Side-chain preferences of a nanobody directed at a GntR-type protein

The target is an HTH gntR-type domain-containing protein from a Chloroflexota bacterium. The site considered here is formed mainly by helices, together with a short loop, and presents both hydrophobic and charged side chains. All structures and binding effects described below are computational estimates that await confirmation by experiment.

The target has the sequence: MKMNKVDTEKAYHLLWERITSLELEPGEILDIAALADELGFSQTSIREALRLLIHDHLVEAPPRGLYVAGLKFSDLEKISTVRLNLETLAAQQAARHATKDDLVILQMLCEEIAQDTRELFTLDQRFHQAIAQAAHNNYLADTLQQLYGLSKRLWFLALPYLDFLPSAVKSHVNLVEAIRHQDETLSMEIMQKHIEEFYLKIKDVIQEKELVEKK

The starting binder, a nanobody, has the sequence: QVQLQESGGGLVQPGGSLRLSCAASGFTFRIILMGWFRQAPGKEREFVAASSRFNDRTNYADSVKGRFTISTDNAKNTVYLQMNSLNSGDTAVYYCAALAQRTSRNHPGKPTVYWGQGTQVTVSS

Folding the sequences together gives this model.
Amino acid sequence: MKMNKVDTEKAYHLLWERITSLELEPGEILDIAALADELGFSQTSIREALRLLIHDHLVEAPPRGLYVAGLKFSDLEKISTVRLNLETLAAQQAARHATKDDLVILQMLCEEIAQDTRELFTLDQRFHQAIAQAAHNNYLADTLQQLYGLSKRLWFLALPYLDFLPSAVKSHVNLVEAIRHQDETLSMEIMQKHIEEFYLKIKDVIQEKELVEKK
Amino acid sequence: QVQLQESGGGLVQPGGSLRLSCAASGFTFRIILMGWFRQAPGKEREFVAASSRFNDRTNYADSVKGRFTISTDNAKNTVYLQMNSLNSGDTAVYYCAALAQRTSRNHPGKPTVYWGQGTQVTVSS
Repeated sequence: MKMNKVDTEKAYHLLWERITSLELEPGEILDIAALADELGFSQTSIREALRLLIHDHLVEAPPRGLYVAGLKFSDLEKISTVRLNLETLAAQQAARHATKDDLVILQMLCEEIAQDTRELFTLDQRFHQAIAQAAHNNYLADTLQQLYGLSKRLWFLALPYLDFLPSAVKSHVNLVEAIRHQDETLSMEIMQKHIEEFYLKIKDVIQEKELVEKK
Repeated sequence: QVQLQESGGGLVQPGGSLRLSCAASGFTFRIILMGWFRQAPGKEREFVAASSRFNDRTNYADSVKGRFTISTDNAKNTVYLQMNSLNSGDTAVYYCAALAQRTSRNHPGKPTVYWGQGTQVTVSS
């Protein structure tokens, strides 16, 4: 069988988006043949993409099939605890290691101004990816991307009930300036506060609206 | 494969105008923003202007607000910089930049910046 790297990456990205946006629901059965037919990829490309998603903890493979990984309220705190520390480290390492092009990317992302919660979510995702890239440690970036995918599902549950967070926009601008000035301590502080603020908002919405129990 | 082609630089008298253009080709992935940076001799590269492909908003450095206008032709993946009321502080190499989202195996949509070769703008006194 001939592996097509481009098709596998396209299949992975498409499935990742469907899982993390809750279009494919937690616990849903994944049929390789059906997905291949629906999405227009070979079964080999779908199988390899699903193997990558198992590594990301977005797909589970018990003995009798493949399933979208479950989603638990307790996972919010566990994921957020690890993410808080690793994102804070990424901000510190970005302040130390960012190249000129890294700073340009961060600056250009700050020139995008979100006007609603959906736009903010998209920009926040891109911003965190750019910070992790600026840390210049692919193990850190890979781990953070995995954690972001896991937490995105919980964010999407809360998204209809979240108010726009102007403080997040200010955090992005302030963090870029701290990184530009190579201020490791301030970069860590800004990132820590940013993550903690989002965690508390998401936690409150999920608990108040009992979102996990319905799903 | 990915190319940014600038044009329109040159020599101009103080108070004059120039129009820069930058055409993007070879992009098989999403362009988020296009913009302009400049670098004067002995100085660091600085932001000038950007136009978002996401929400069509424009932003300008304070030093050029009111004098420079960025515009786009999305059908041709081209961005323009109209520079009016030029002064000696505007003398620099102007670089086109494109911020794009690249797909990878484990990191779908990583933002990456691409640069043009630069075009010289000289405002003679």

Residues are numbered sequentially along each chain, not by an antibody convention. Each mutant is made from, and compared with, the best design so far, called the template.

The first mutant has alanine in place of Leu99, a CDR3 residue that rests against Ile105, Met108 and Leu109 of the target. According to the prediction, this makes the binder far worse at holding the target. The mutant cannot be placed on the site with confidence, so its contacts are unknown. A methyl group is presumably too short to cover the hydrophobic patch that leucine buries, and leucine is retained.

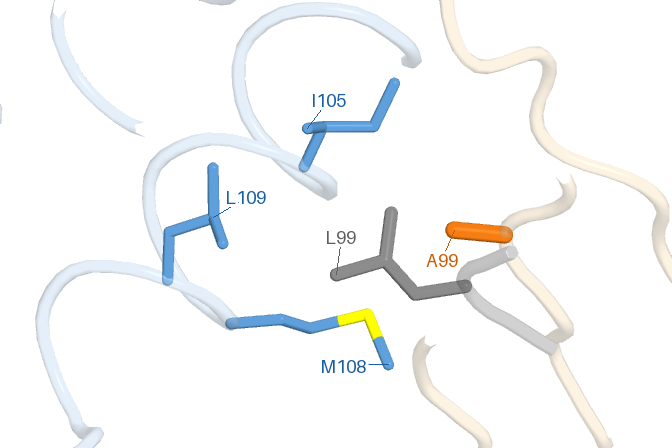
Alanine in place of binder Leu99, with the old side chain in gray, the new one in orange and target Ile105, Met108 and Leu109 in blue. In every panel, a dashed line is a polar contact in that particular model; the text counts only contacts that most of the models share.

The next mutant combines valine in place of Ala97 with methionine in place of Leu99. Binder Ala97 lies against target Met108, on the patch that Leu99 also covers. With these mutations, the modelled complex seems more loosely bound. Both new residues keep the same partners, but binder Pro111 loses its contacts with target Arg126 and Gln133, and binder Val113 leaves target Val104. The added bulk of valine or the flexibility of methionine may disturb the seating of CDR3. Neither is kept.

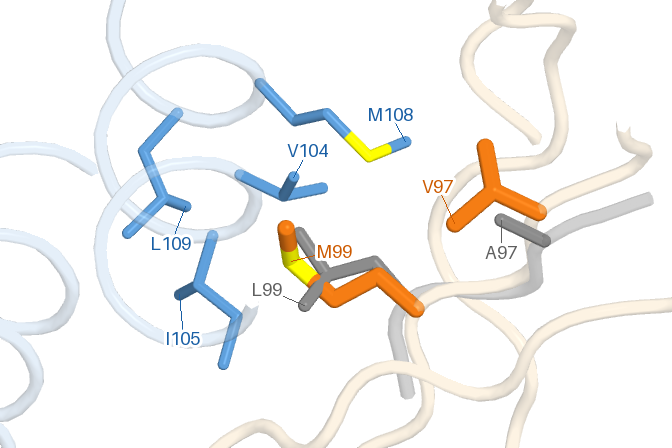
Methionine in place of Leu99 and valine in place of Ala97, beside target Val104, Ile105, Met108 and Leu109.

Threonine in place of Ile32 is then paired with leucine in place of Arg57. In CDR1, Ile32 touches target Arg126, while in CDR2, Arg57 hydrogen-bonds to target Gln115 and forms a salt bridge with Glu119. Carrying both, the nanobody is predicted to be a weaker binder than the template, which stands. Thr32 hydrogen-bonds to target Arg126, Leu57 lies against target Ile113 and Gln115, and binder Pro111 again loses contacts. Giving up the arginine's polar interactions is a plausible cost, although the two mutations cannot be separated.

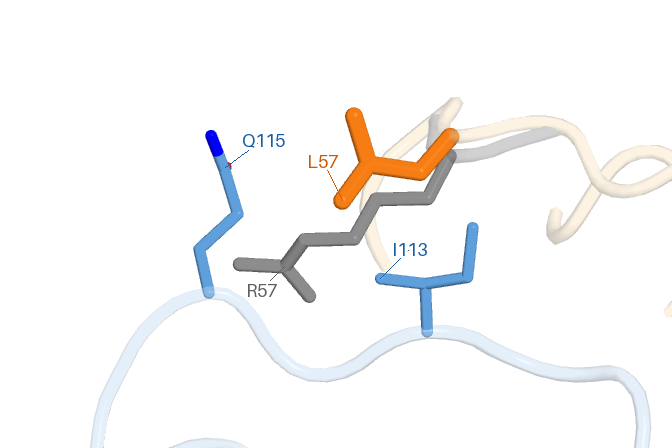
Leucine in place of Arg57 near target Ile113 and Gln115, with the old binder superimposed on the new pose.

Another mutant has serine in place of Asn106, a CDR3 residue that only grazes target Gln145. In relation to the template, it is unchanged in predicted binding and is not adopted. Serine finds no lasting partner, which suggests that in this pose there is little to lose here.

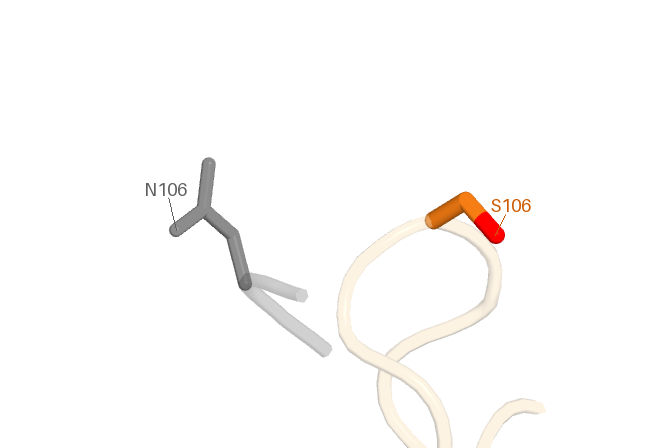
Serine in place of Asn106, with the old binder superimposed on the new pose and no target residue near enough to draw.

Further along CDR3, threonine in place of Pro108 accompanies tyrosine in place of Gly109. The proline touches target His13 and hydrogen-bonds through its backbone to target Gln129, which the glycine scarcely reaches. The pair is computed to be favorable for binding. Thr108 hydrogen-bonds to target Asp142, and Tyr109 lies against target His13, Gln129 and Gln145, with a hydrogen bond to the histidine. Nearby, binder His107 gains target Tyr12, while binder Pro111 exchanges target Arg126 and Gln133 for Ile105. A ring where there was no side chain probably buries more surface, and threonine adds a hydrogen-bond donor, but the credit belongs to the pair. Both enter the template.

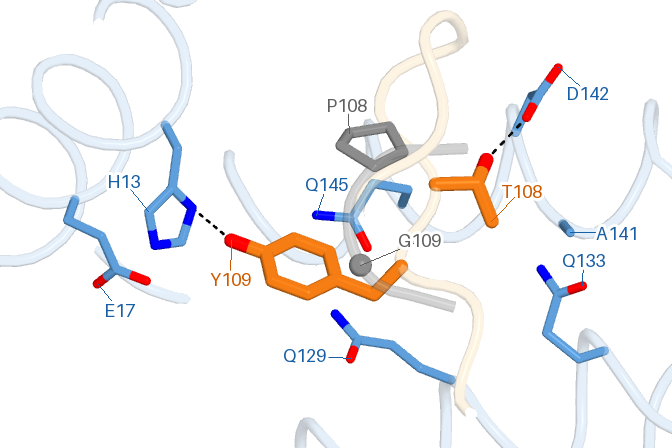
Tyrosine in place of Gly109 and threonine in place of Pro108 among target His13, Gln129, Asp142 and Gln145, with the old binder superimposed on the new pose.

In CDR2, aspartate is put in place of Phe54, whose ring sits among target Glu112, Glu119, Thr122 and Arg126. This variant shows better predicted binding and becomes the template. Asp54 forms a salt bridge with target Arg126, although it also lies near the like charge of Glu112. Elsewhere, binder Thr103 and Ser104 gain contacts with target His13. The benefit may come from removing a bulky nonpolar ring from among charged groups that prefer water, so the salt bridge need not be its cause.

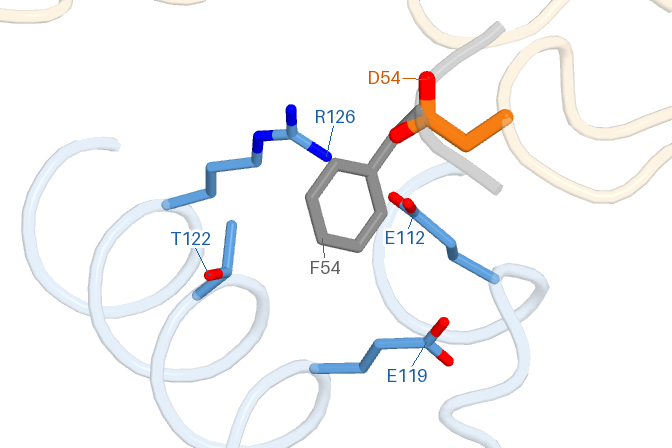
Aspartate in place of Phe54, with target Glu112, Glu119, Thr122 and Arg126.

The following mutant has valine in place of Thr58, a CDR2 residue without a persistent target contact. According to the prediction, it is no better or worse at holding the target. Valine is similar in size and likewise stays clear of the interface. Binder Ser104 loses its backbone hydrogen bond to target His13, and binder His107 parts from target Trp16, at no evident cost. Threonine remains.

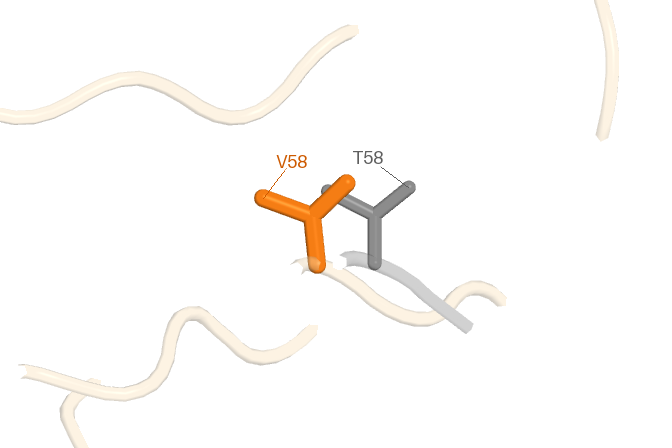
Valine in place of Thr58, with no target residue near enough to draw.

Glycine in place of His107 removes a CDR3 side chain that hydrogen-bonds to target Tyr12 and touches Tyr12, Trp16 and Gln145. With this mutation, the modelled complex seems just as tightly bound. Glycine only brushes the surface, and several neighboring hydrogen bonds disappear, but binder Thr108 and Tyr109 gain contacts with target Gln145 and Arg126, respectively. The loop may compensate by settling differently, or the histidine may contribute less than its contacts imply. The template is unchanged.

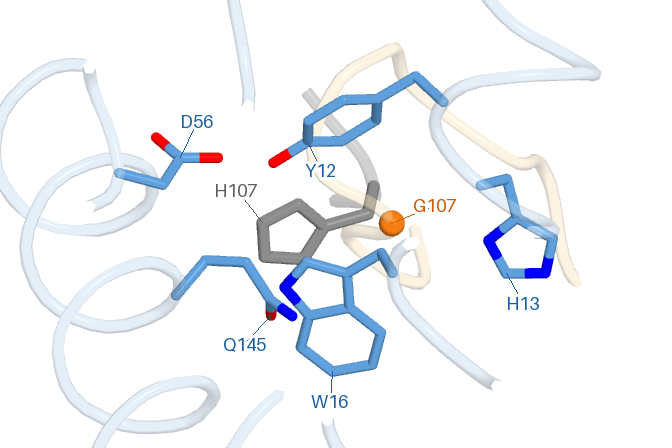
Glycine in place of His107, near target Tyr12, His13, Trp16 and Gln145.

Alanine in place of Thr103 is next combined with threonine in place of Ser104. Both original residues meet target His13, the former by packing and the latter through a backbone hydrogen bond. Carrying the pair, the nanobody is expected to bind no differently from the template. Both interactions survive, probably because neither requires a particular side chain. The mutations are not carried forward.

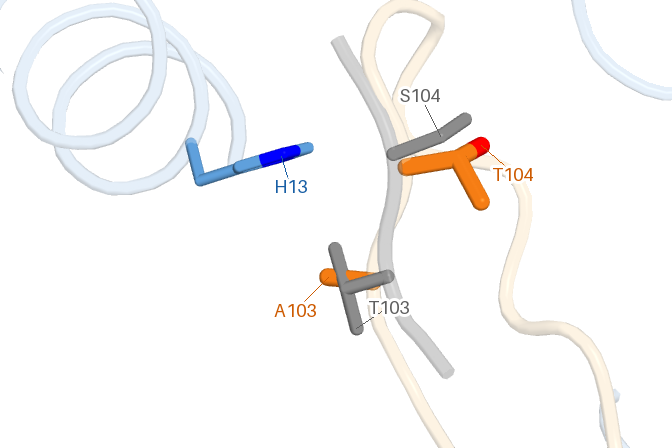
Alanine in place of Thr103 and threonine in place of Ser104, beside target His13.

A further mutant has glycine in place of Arg30 and arginine in place of Lys110. Binder Arg30 lies near the positive charge of target Arg126, and binder Lys110 rests on target Gln133. Relative to the template, computed binding is unchanged. Gly30 has no stable partner, and Arg110 keeps the lysine's contact. Any repulsion relieved at position 30 seems minor, and the other exchange conserves charge. Neither is adopted.

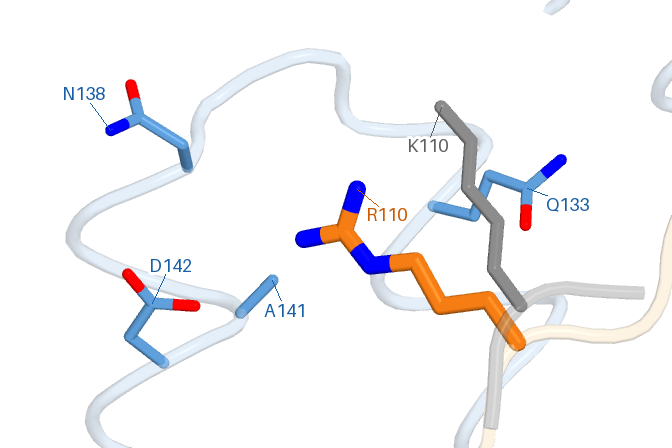
Arginine in place of Lys110, with target Gln133, Asn138, Ala141 and Asp142.

Glycine is then put in place of Asp54, which pairs with target Arg126 and lies close to target Glu112. The mutation is predicted to be neutral for binding, although glycine makes no sustained contact. The aspartate's attraction and repulsion may roughly cancel, which supports the inference that the earlier gain comes mainly from removing phenylalanine. Aspartate stays in the template.

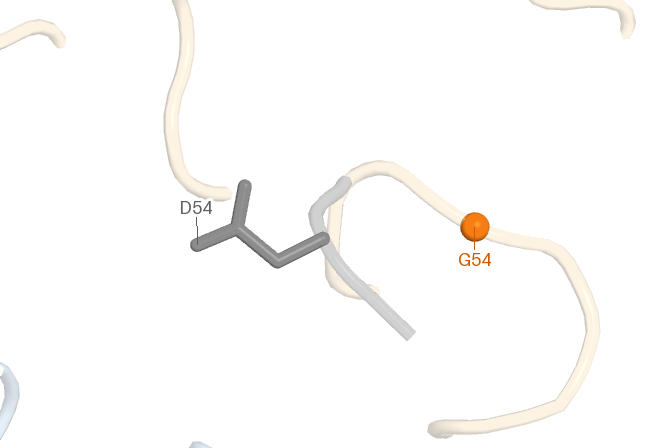
Glycine in place of Asp54, with the old binder superimposed on the new pose and no target residue near enough to draw.

Tyrosine in place of Arg57 is tested together with aspartate in place of Asn106. In the current template, Arg57 lies against target Gln115, and Asn106 hydrogen-bonds to target Asp142. The variant shows far poorer predicted binding and is set aside. Tyr57 touches target Ile113, Asp106 only skims target Gln145, and binder Thr103 and Ser104 lose target His13. Aspartate probably turns a hydrogen bond with target Asp142 into a repulsion. Losing arginine may also matter, since both mutants that replace it fare worse, but neither isolates that change.

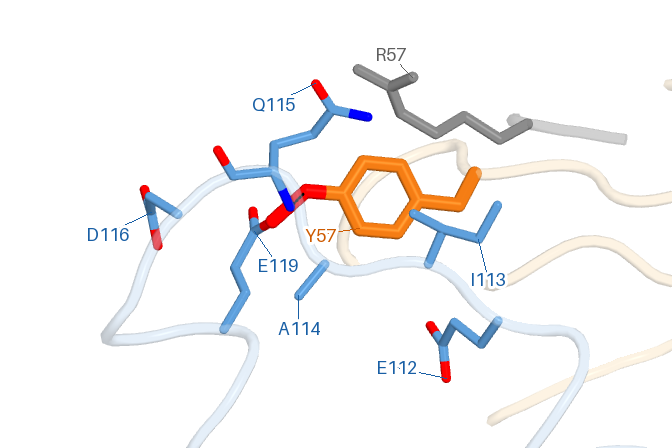
Tyrosine in place of Arg57, beside target Glu112, Ile113, Ala114, Gln115, Asp116 and Glu119.

Phenylalanine in place of Tyr109 removes the hydroxyl from a residue that now hydrogen-bonds to target Glu17 and rests on target Gln129. With this mutation, the complex seems just as tightly bound in the model. The ring keeps its contact with Gln129 while the hydrogen bond is lost, so any contribution from this position probably comes from the ring. Tyrosine is retained.

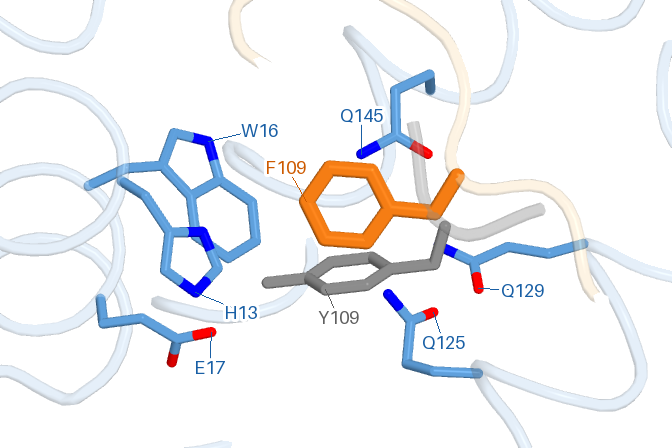
Phenylalanine in place of Tyr109, among target His13, Trp16, Glu17, Gln125, Gln129 and Gln145.

The next mutant has tryptophan in place of Ala97, whose methyl group meets target Met108. Carrying it, the nanobody is predicted to be a much weaker binder than the template. Tryptophan still touches Met108, but binder Leu99 no longer does, and framework Phe47 shifts onto that methionine from target Glu111. The large ring probably crowds a closely fitted patch, a reading consistent with the earlier mutant containing valine here. Alanine is kept.

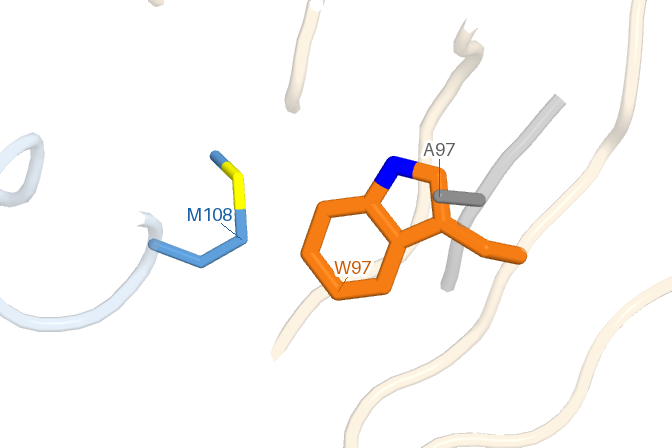
Tryptophan in place of Ala97, against target Met108.

In CDR2, phenylalanine is put in place of Asn55, which makes only glancing contact with target Ile113 and Glu119. In relation to the template, the binder is greatly improved in predicted binding, and the mutation is adopted. The ring lies against target Glu112, Ala114, Glu119, Thr122 and Leu123. Binder Asp54 is no longer close to target Glu112, and binder Thr103 gains a hydrogen bond to target Glu9. The ring probably fills a recess between the target's loop and helix, where Ala114 and Leu123 offer nonpolar surface that phenylalanine at binder position 54 does not reach.

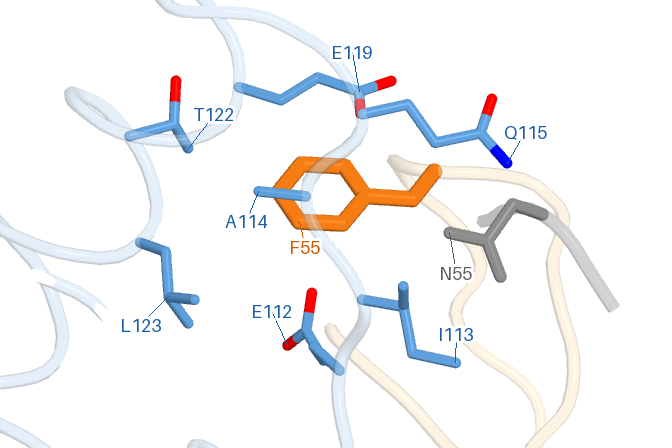
Phenylalanine in place of Asn55, with target Glu112, Ala114, Glu119, Thr122 and Leu123.

The best design overall therefore carries Asp54, Phe55, Thr108 and Tyr109. It is predicted to bind far better than the starting nanobody, and its interface is modelled with confidence.

Its sequence is: QVQLQESGGGLVQPGGSLRLSCAASGFTFRIILMGWFRQAPGKEREFVAASSRDFDRTNYADSVKGRFTISTDNAKNTVYLQMNSLNSGDTAVYYCAALAQRTSRNHTYKPTVYWGQGTQVTVSS

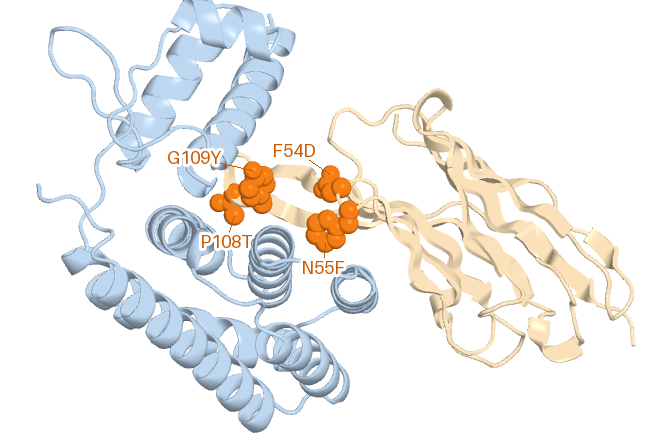
The whole final complex, with the target in pale blue, the binder in pale orange and the side chains that differ from the start as orange spheres.

The predictions favor a binder that closely covers the target's hydrophobic patch of Val104, Ile105, Met108 and Leu109. Leucine at binder position 99 and a small residue at 97 suit this patch, with framework Phe37 and Trp115 alongside. In CDR2, they favor an aromatic ring at 55, reaching target Ala114 and Leu123, and aspartate or glycine at 54. Arginine at 57, facing target Gln115 and Glu119, appears worth keeping, though the evidence comes from double mutants. In CDR3, threonine at 108 and an aromatic residue at 109 are favored as a pair, facing target Asp142 and Gln129, whereas binder positions 30, 58, 103, 104, 107 and 110 tolerate the substitutions tried. The predictions argue against shortening binder Leu99, adding bulk at 97, placing phenylalanine at 54 and, less certainly, replacing Arg57 or introducing a negative charge at 106 beside target Asp142.